A patch of protein surface that mixes greasy and polar side chains asks two things of a binder: cover the hydrocarbon, and find partners for the amides and charges that lose their water along the way. The site on this bacterial SH3 domain-containing protein posed that problem, with tryptophan and leucines on its strands and asparagines and charged residues close by.

The target sequence was: MLKRPKNDRSTWSVNRGDKAMDKGRVKSDTGLNLRDKPNGHVIGVLRHNEEVELLDEVSFFRVRNRAGEIGYVHGDYLEQLPAGTGTSAAGTWSPHFEPVTYANARFVGEKIRVDRDFTPELDKIAGFAEQTDLQIWVTSSIRQLNNQVNGAIVKPAAKSCHHIGHAIDMNLLYRNELYNSKKLRKSHHPKLPGPLLDFIQLLRKDATLRWGGDFTTEDPVHIDDNLYNRDTVLYQAKLDNRVNRLNA

The starting binder was a 123-residue nanobody: QVQLQESGGGLVQAGGSLRLSCTASGRTSNLFTMGWFRQAPGKEREFVATVLWFLDNPDYADSVKGRFTISRDNAKNTVYLQMNSLKPEDTAVYYCAALLLDPDDPDDTERYWGQGTQVTVSS

The predicted pose of the binder on its target:
Amino acid sequence: MLKRPKNDRSTWSVNRGDKAMDKGRVKSDTGLNLRDKPNGHVIGVLRHNEEVELLDEVSFFRVRNRAGEIGYVHGDYLEQLPAGTGTSAAGTWSPHFEPVTYANARFVGEKIRVDRDFTPELDKIAGFAEQTDLQIWVTSSIRQLNNQVNGAIVKPAAKSCHHIGHAIDMNLLYRNELYNSKKLRKSHHPKLPGPLLDFIQLLRKDATLRWGGDFTTEDPVHIDDNLYNRDTVLYQAKLDNRVNRLNA
Amino acid sequence: QVQLQESGGGLVQAGGSLRLSCTASGRTSNLFTMGWFRQAPGKEREFVATVLWFLDNPDYADSVKGRFTISRDNAKNTVYLQMNSLKPEDTAVYYCAALLLDPDDPDDTERYWGQGTQVTVSS
């Protein structure tokens, strides 16, 4: 992996005094200009009080878009792709439950814990929220396993992608309104703003994701990847692994 | 059970700036969002800006992006709207809005409005 340049520090405007650690906060009430290079032309604006992580005095990649335009982007918002692996990671299917903390600008509130193998689906959901100008507030992800026999945690009888970190329960935020379980029900759809309907339609059209509003018992805040039906062996392996760790 | 008090409105020349404030009082422990709406004469009330109370994650109407900035001071239960590069089209009564949410029941929400503050932008 190539190292980022460090010698362009003089052109950064960093919010001093708000955080003493490795983070910065935009102090300007009108935002902070994002520039195409140190002391360059403005290409965007960071919001007032937007937090950034301070990596180096200058932490940018110089990039070329599809139209051939050249600019600078902050490296933390790029995934650097290995040669020949940009679309599929055949070795990423794991029989293990590997909980990770997930964060994305479209997911508001506390950071989310999910199985690592579910994080590409969360990226997709974030993309749908970006397309529809929504924010997502997750209220549930990995479900606690509390049933015990002889002091040992046992597998639940019912299947759920929440048991292996492959589901979220979420509410949508749009223009100072919270769209919760009651408001996301199909019976309420004639009253929903268009972006909410578009987001739901993106979920319903996706090849992997399921929207719980289409369940027999309607659960319109629920999104999962249907792993227990799509690959029952993998689902059970992840659940077994999780239960074994809890009992270790 | 929440009262919202706006201030900072007034008359300003086009291209000028104003800063609105809104302070929430009463039972504010369940504040979830605070924000601003506006209503010009003969028009419907429209969304301007909002911020999550527990996380600084503002959102704006397209018509004000880049010109207006919403911010919050949780210690004072106060939200601010910094309005720059004002245009005559921004002339309206600006209303503070608060959404309260029971953290144990996301279906239990309440909305409160302030009395409004007049902003007039002369050309």

Every structure and outcome here was computed rather than measured, so each is a plausible but untested prediction. Numbering runs sequentially along each chain, without an antibody scheme, and residues belong to the nanobody unless marked as the target's. Each step mutated the incumbent, the best design so far, and was compared with it.

Under the first step's L99P and P106Q, interaction with the target was predicted to be strongly disfavoured. In CDR3, Pro106 had rested against target Trp137 and hydrogen-bonded through its backbone to target Asn180, while Leu99 only grazed the site. The variant could not be placed reliably. Removing one proline and adding another may have reshaped the loop.

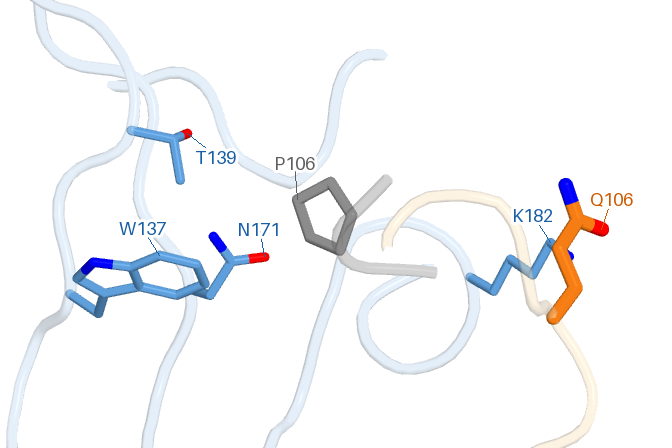
P106Q laid onto the earlier pose near target Trp137, Thr139, Asn171 and Lys182, with the old side chain gray, the new one orange and target residues blue. Each close-up shows one of several predicted models, with close polar atoms joined by dashes; the text counts only contacts that most of the models share.

Where D56M and L101Y were made, predicted affinity slipped. Asp56 in CDR2 had no regular partner, but Leu101 in CDR3 had lain against target Trp137 and Leu178. No dependable binding geometry emerged. A tyrosine may have been too bulky for that hydrophobic spot, though its effect was not isolated.

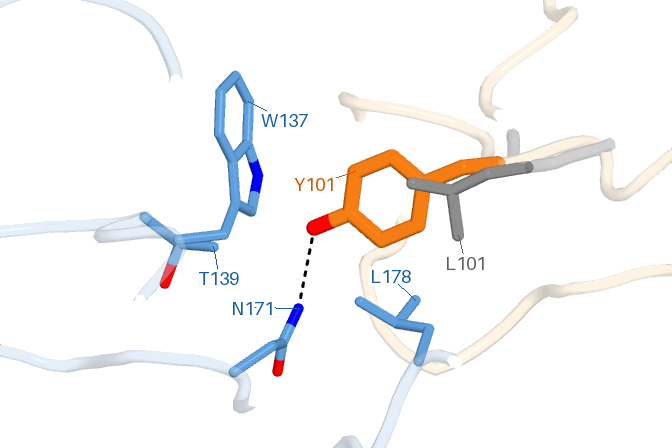
L101Y beside target Trp137, Thr139, Asn171 and Leu178.

For this binder, F32Y with L55G greatly hindered modelled binding. Phe32 in CDR1 had nestled among target Trp137, Leu173 and Leu178, and Leu55 in CDR2 had covered target Val108. The new contacts were uncertain, but one possible cost was burying tyrosine's hydroxyl among largely nonpolar neighbours.

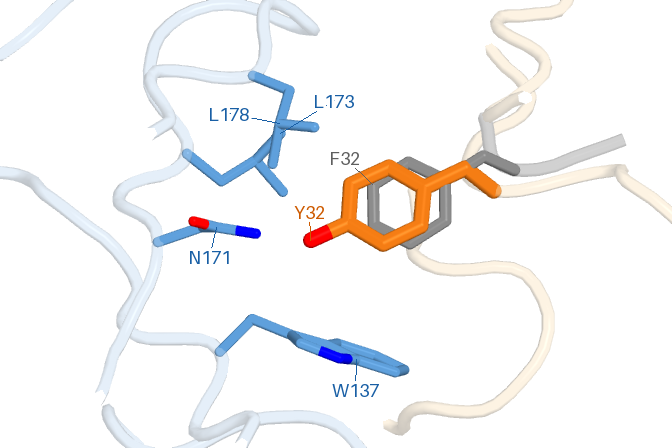
F32Y among target Trp137, Asn171, Leu173 and Leu178.

The D56I and D107N variant was expected to bind the target worse. Asp107 in CDR3 had hydrogen-bonded to target Asn180 and leaned on target Lys182. Both mutations removed a negative charge, one of them beside that lysine, but without a trustworthy model of the complex the loss could not be assigned to either.

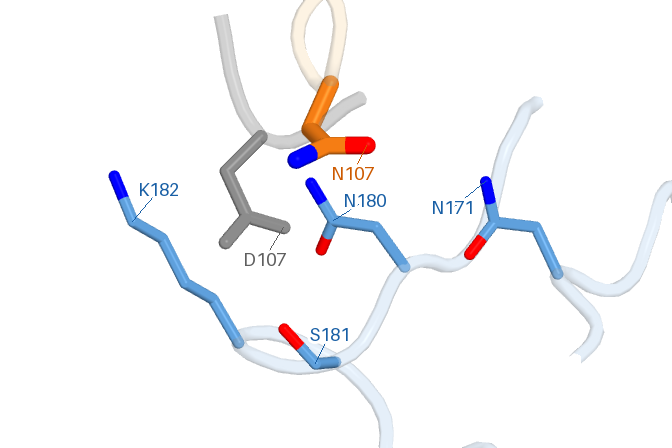
D107N near target Asn171, Asn180, Ser181 and Lys182.

With T33I and D59N, the computed interaction was heavily disfavoured. Asp59 in CDR2 had sat near target Asp133, so neutralising it might have eased a repulsion. However, Thr33 in CDR1 had hydrogen-bonded to target Asn176, which an isoleucine side chain cannot do. The variant found no settled position, perhaps for want of that hydroxyl.

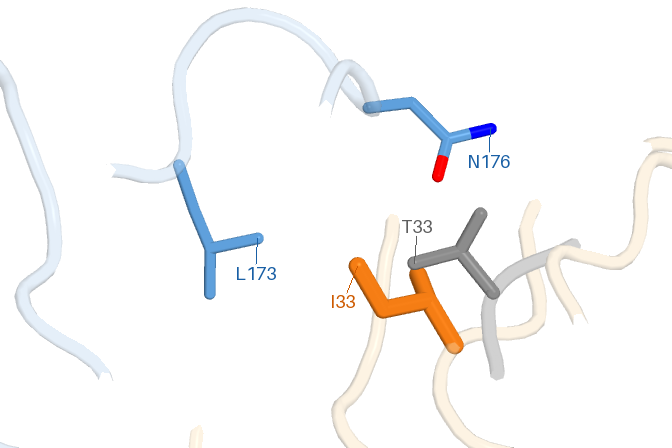
T33I beside target Leu173 and Asn176.

When D56V and D107L were introduced, modelled affinity fell. The binding mode was again unclear. Leucine could not reproduce the aspartate's side-chain hydrogen bond to target Asn180, a plausible cost, though this was also another losing variant with a hydrophobic residue at 56.

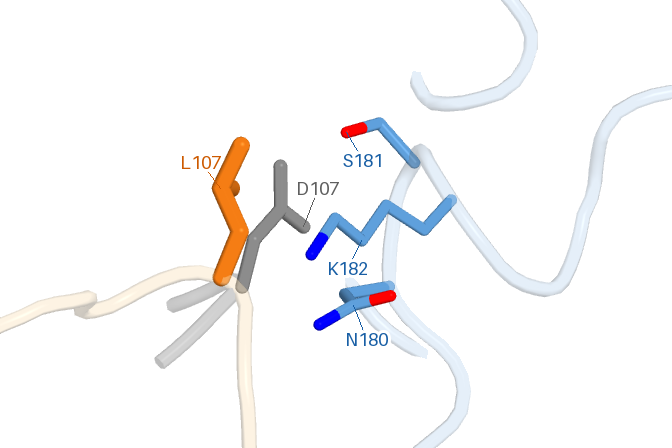
D107L near target Asn180, Ser181 and Lys182.

Together, T33S, D107N and R111K helped predicted binding, and all three entered the incumbent. Ser33 kept the hydrogen bond to target Asn176. Lys111 in CDR3, like the arginine, bonded to that residue's backbone and formed a salt bridge with target Glu177. Asn107 now reached target Asn180 through a backbone hydrogen bond.

The rest of CDR3 traded contacts. Leu99 settled against target Asn176 and Glu177, and Asp108 bonded to target Asn180, while Leu101 left target Leu178 and Pro106 lost its hold on target Trp137 and Asn180. These conservative swaps may have let the loop sit better. Since D107N had also appeared in a losing pair, its own contribution remained unclear.

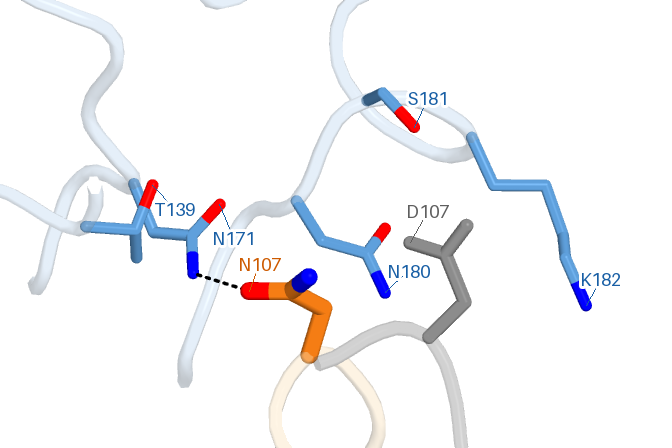
D107N with target Thr139, Asn171, Asn180, Ser181 and Lys182.

The S33L and D108S variant was predicted to bind far worse. Ser33 had bonded to target Asn176, and Asp108 had paired with target Asn180 and Lys182, the latter by a salt bridge. No convincing complex resulted. As with isoleucine, a larger nonpolar residue at 33 was a likely culprit, although the lost charge could also have mattered.

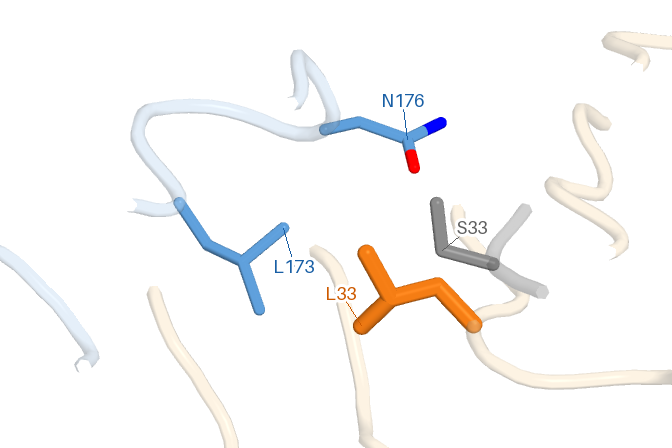
S33L beside target Leu173 and Asn176.

Under L55G and D102R, the modelled interaction was favoured, and both were carried forward. Gly55 gave up the leucine's contact with target Val108, and CDR3 position 102 had no lasting partner before or after. Nearby, Leu52 gained contact with target Leu173, perhaps because glycine let CDR2 relax. That L55G was tolerated here cast more suspicion on F32Y in the earlier pairing.

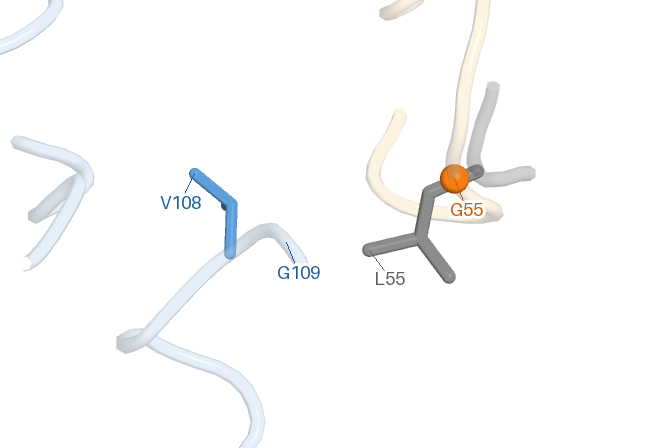
L55G near target Val108 and Gly109.

Where L52F and L99S were made, computed affinity dropped steeply. Leu52 had bridged target Val108 and Leu173, whereas phenylalanine met target Gln135 and Leu173. Leu99 had pressed against target Asn176 and Glu177, but serine only brushed the asparagine. Either the displaced CDR2 contact or the thinner CDR3 packing could have been responsible.

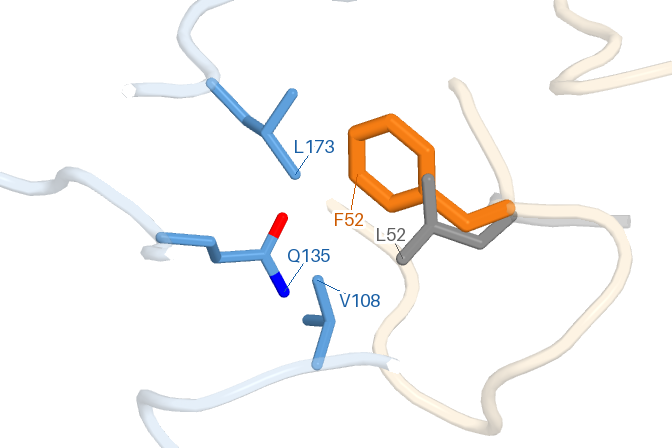
L52F among target Val108, Gln135 and Leu173.

For this binder, L52N with N57Q severely hindered predicted binding. Besides the hydrophobic contacts of Leu52, CDR2 had used Asn57 to touch target Val108 and make backbone-mediated hydrogen bonds with target Ala105 and Gln135. The variant's placement was unresolved. A polar residue at 52 probably suited its greasy neighbours poorly, and glutamine's extra carbon may have misaligned the amide at 57.

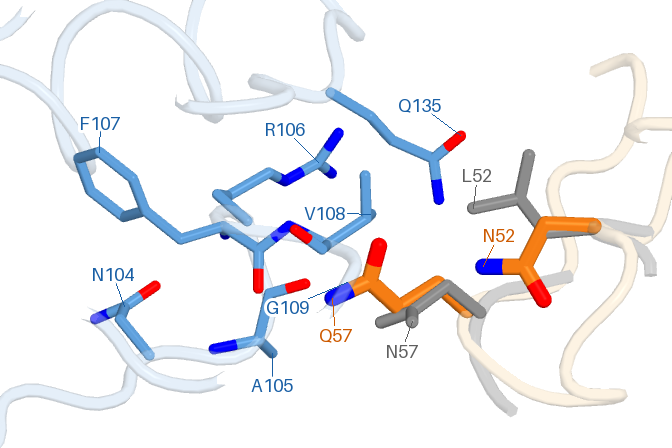
N57Q and L52N laid onto the earlier pose, near target Ala105, Val108 and Gln135.

The P106S and N107K variant was expected to bind about as well as the incumbent, and was not kept. Serine, like proline, only skimmed target Trp137. Lys107 exchanged the backbone hydrogen bond to target Asn180 for one to target Asn171 and lay along target Thr139, while Leu52 lost target Leu173. The gains and losses apparently balanced.

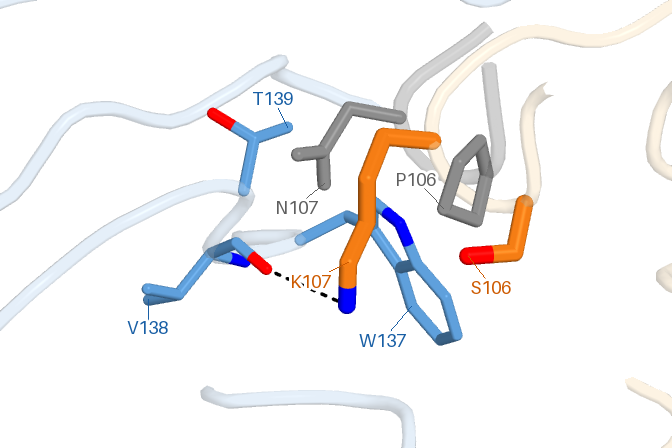
N107K and P106S near target Trp137, Val138 and Thr139, with the old binder laid onto the new pose.

With N107S and E110Y, the predicted interaction was sharply disfavoured. Asn107 had made its backbone bond to target Asn180, while Glu110 in CDR3 had no consistent contact. The model offered no firm arrangement for the variant, and the old contacts explained little, since serine could in principle make the same backbone bond.

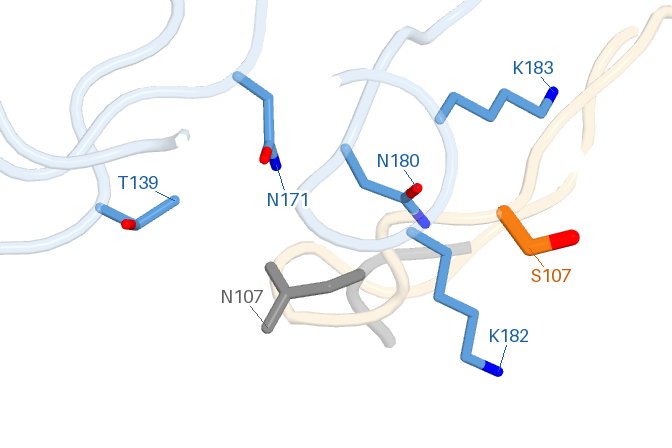
N107S laid onto the earlier pose, near target Thr139, Asn171, Asn180 and Lys182.

When F32V and F54N were made, modelled affinity climbed, giving a new incumbent. Val32 still reached target Trp137 and Leu173, so those contacts did not need an aromatic ring. Phe54 in CDR2 had by then been only glancing off target Gly109, and asparagine had no stable partner.

Elsewhere, Leu52 gained contact with target Gln135 and Asn107 hydrogen-bonded to target Asn171. Against that, Thr50 let go of target Asn176 and Asn57 lost its backbone bond to target Gln135. Trimming both rings may have allowed a better overall fit.

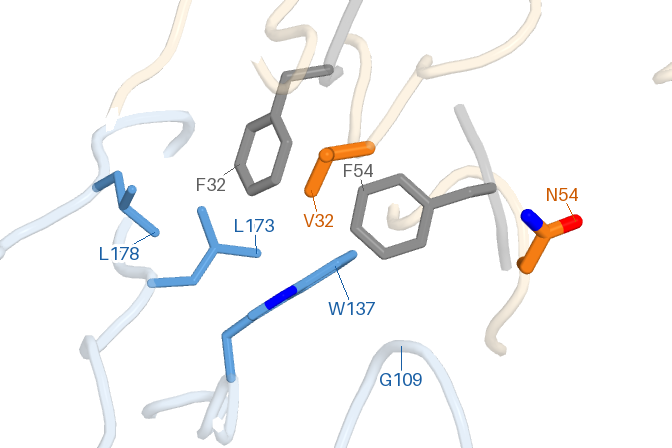
F32V and F54N with target Gly109, Trp137, Leu173 and Leu178.

P58T with E110I helped computed binding, and both mutations were retained. Neither position, in CDR2 and CDR3 respectively, engaged the target consistently before or after. Yet Ser33 added a backbone hydrogen bond to target Asn176, and Thr50 came to rest against target Arg175. The benefit was presumably indirect, perhaps through loop shape.

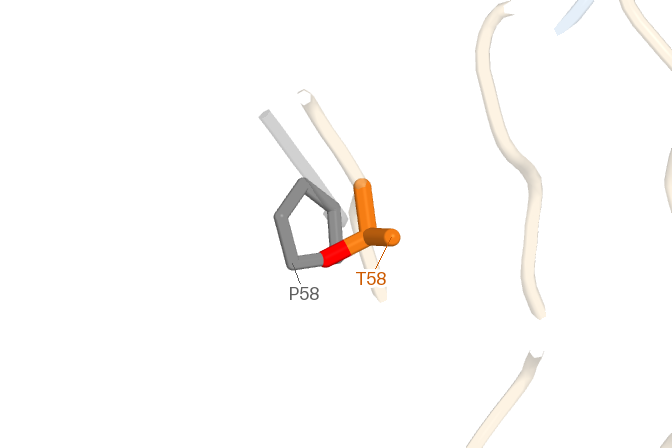
P58T, with no target residue close enough to be drawn.

The A97L and N107A variant was predicted to bind far worse. Leu97, at the base of CDR3, pressed on target Asn176 where alanine had hardly reached it, while Ala107 lost the hydrogen bonds to target Asn171 and Asn180. Thr50 regained its bond to target Asn176 but left target Arg175, Ser33 lost its new backbone bond, and Val32 parted from target Leu173. Crowding at 97 and lost polarity at 107 were both plausible causes.

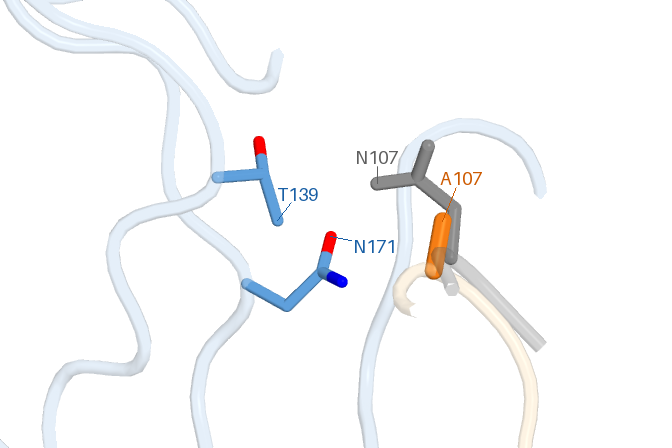
N107A beside target Thr139 and Asn171.

The best design was therefore the incumbent reached with P58T and E110I, which also carried F32V, T33S, F54N, L55G, D102R, D107N and R111K. It was predicted to bind far better than the start, with a confidently modelled interface.

Its sequence was: QVQLQESGGGLVQAGGSLRLSCTASGRTSNLVSMGWFRQAPGKEREFVATVLWNGDNTDYADSVKGRFTISRDNAKNTVYLQMNSLKPEDTAVYYCAALLLRPDDPNDTIKYWGQGTQVTVSS

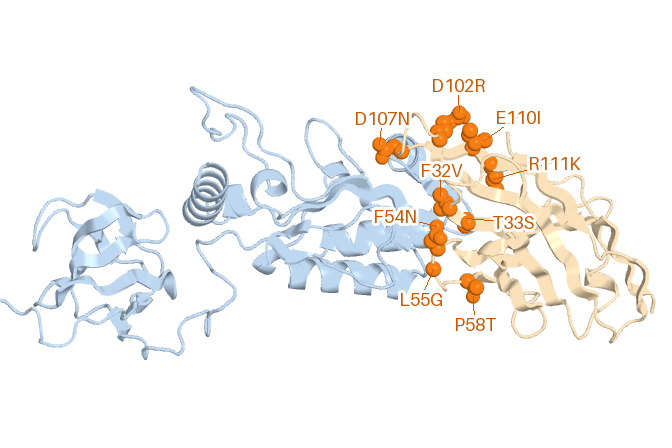
The whole final complex, with the target pale blue, the binder pale orange and side chains that differ from the start as orange spheres.

The predictions favoured a binder that met the target's hydrophobic residues with modest aliphatic side chains: Val32 on target Trp137 and Leu173, and Leu101 on the same tryptophan, with Thr109 covering target Leu178. They also favoured a close enclosure of target Asn176, built from a small hydroxyl residue at 33, framework Phe37, Leu99 and a positive residue at 111 that also paired with target Glu177.

Around that centre, Leu52 and Asn57 held target Gln135, while Phe47, Thr50, the backbone of Tyr60 and a salt bridge from Asp59 engaged target Arg175, even though Asp59 stayed near the like charge of target Asp133. Asparagine at 107 linked to target Asn171 and Asn180, and lysine was tolerated there in one pairing.

Because mutations always came in groups, the warnings are tentative. The predictions went against variants with large nonpolar residues at 33, tyrosine at 32 or 101, leucine at 97, hydrophobic residues at 56, serine, alanine or leucine at 107, or replacements for Leu52 and Leu99. They allowed the peripheral hydrophobes at 54 and 55 to go, and on the whole favoured compact side chains that kept the target's polar groups partnered.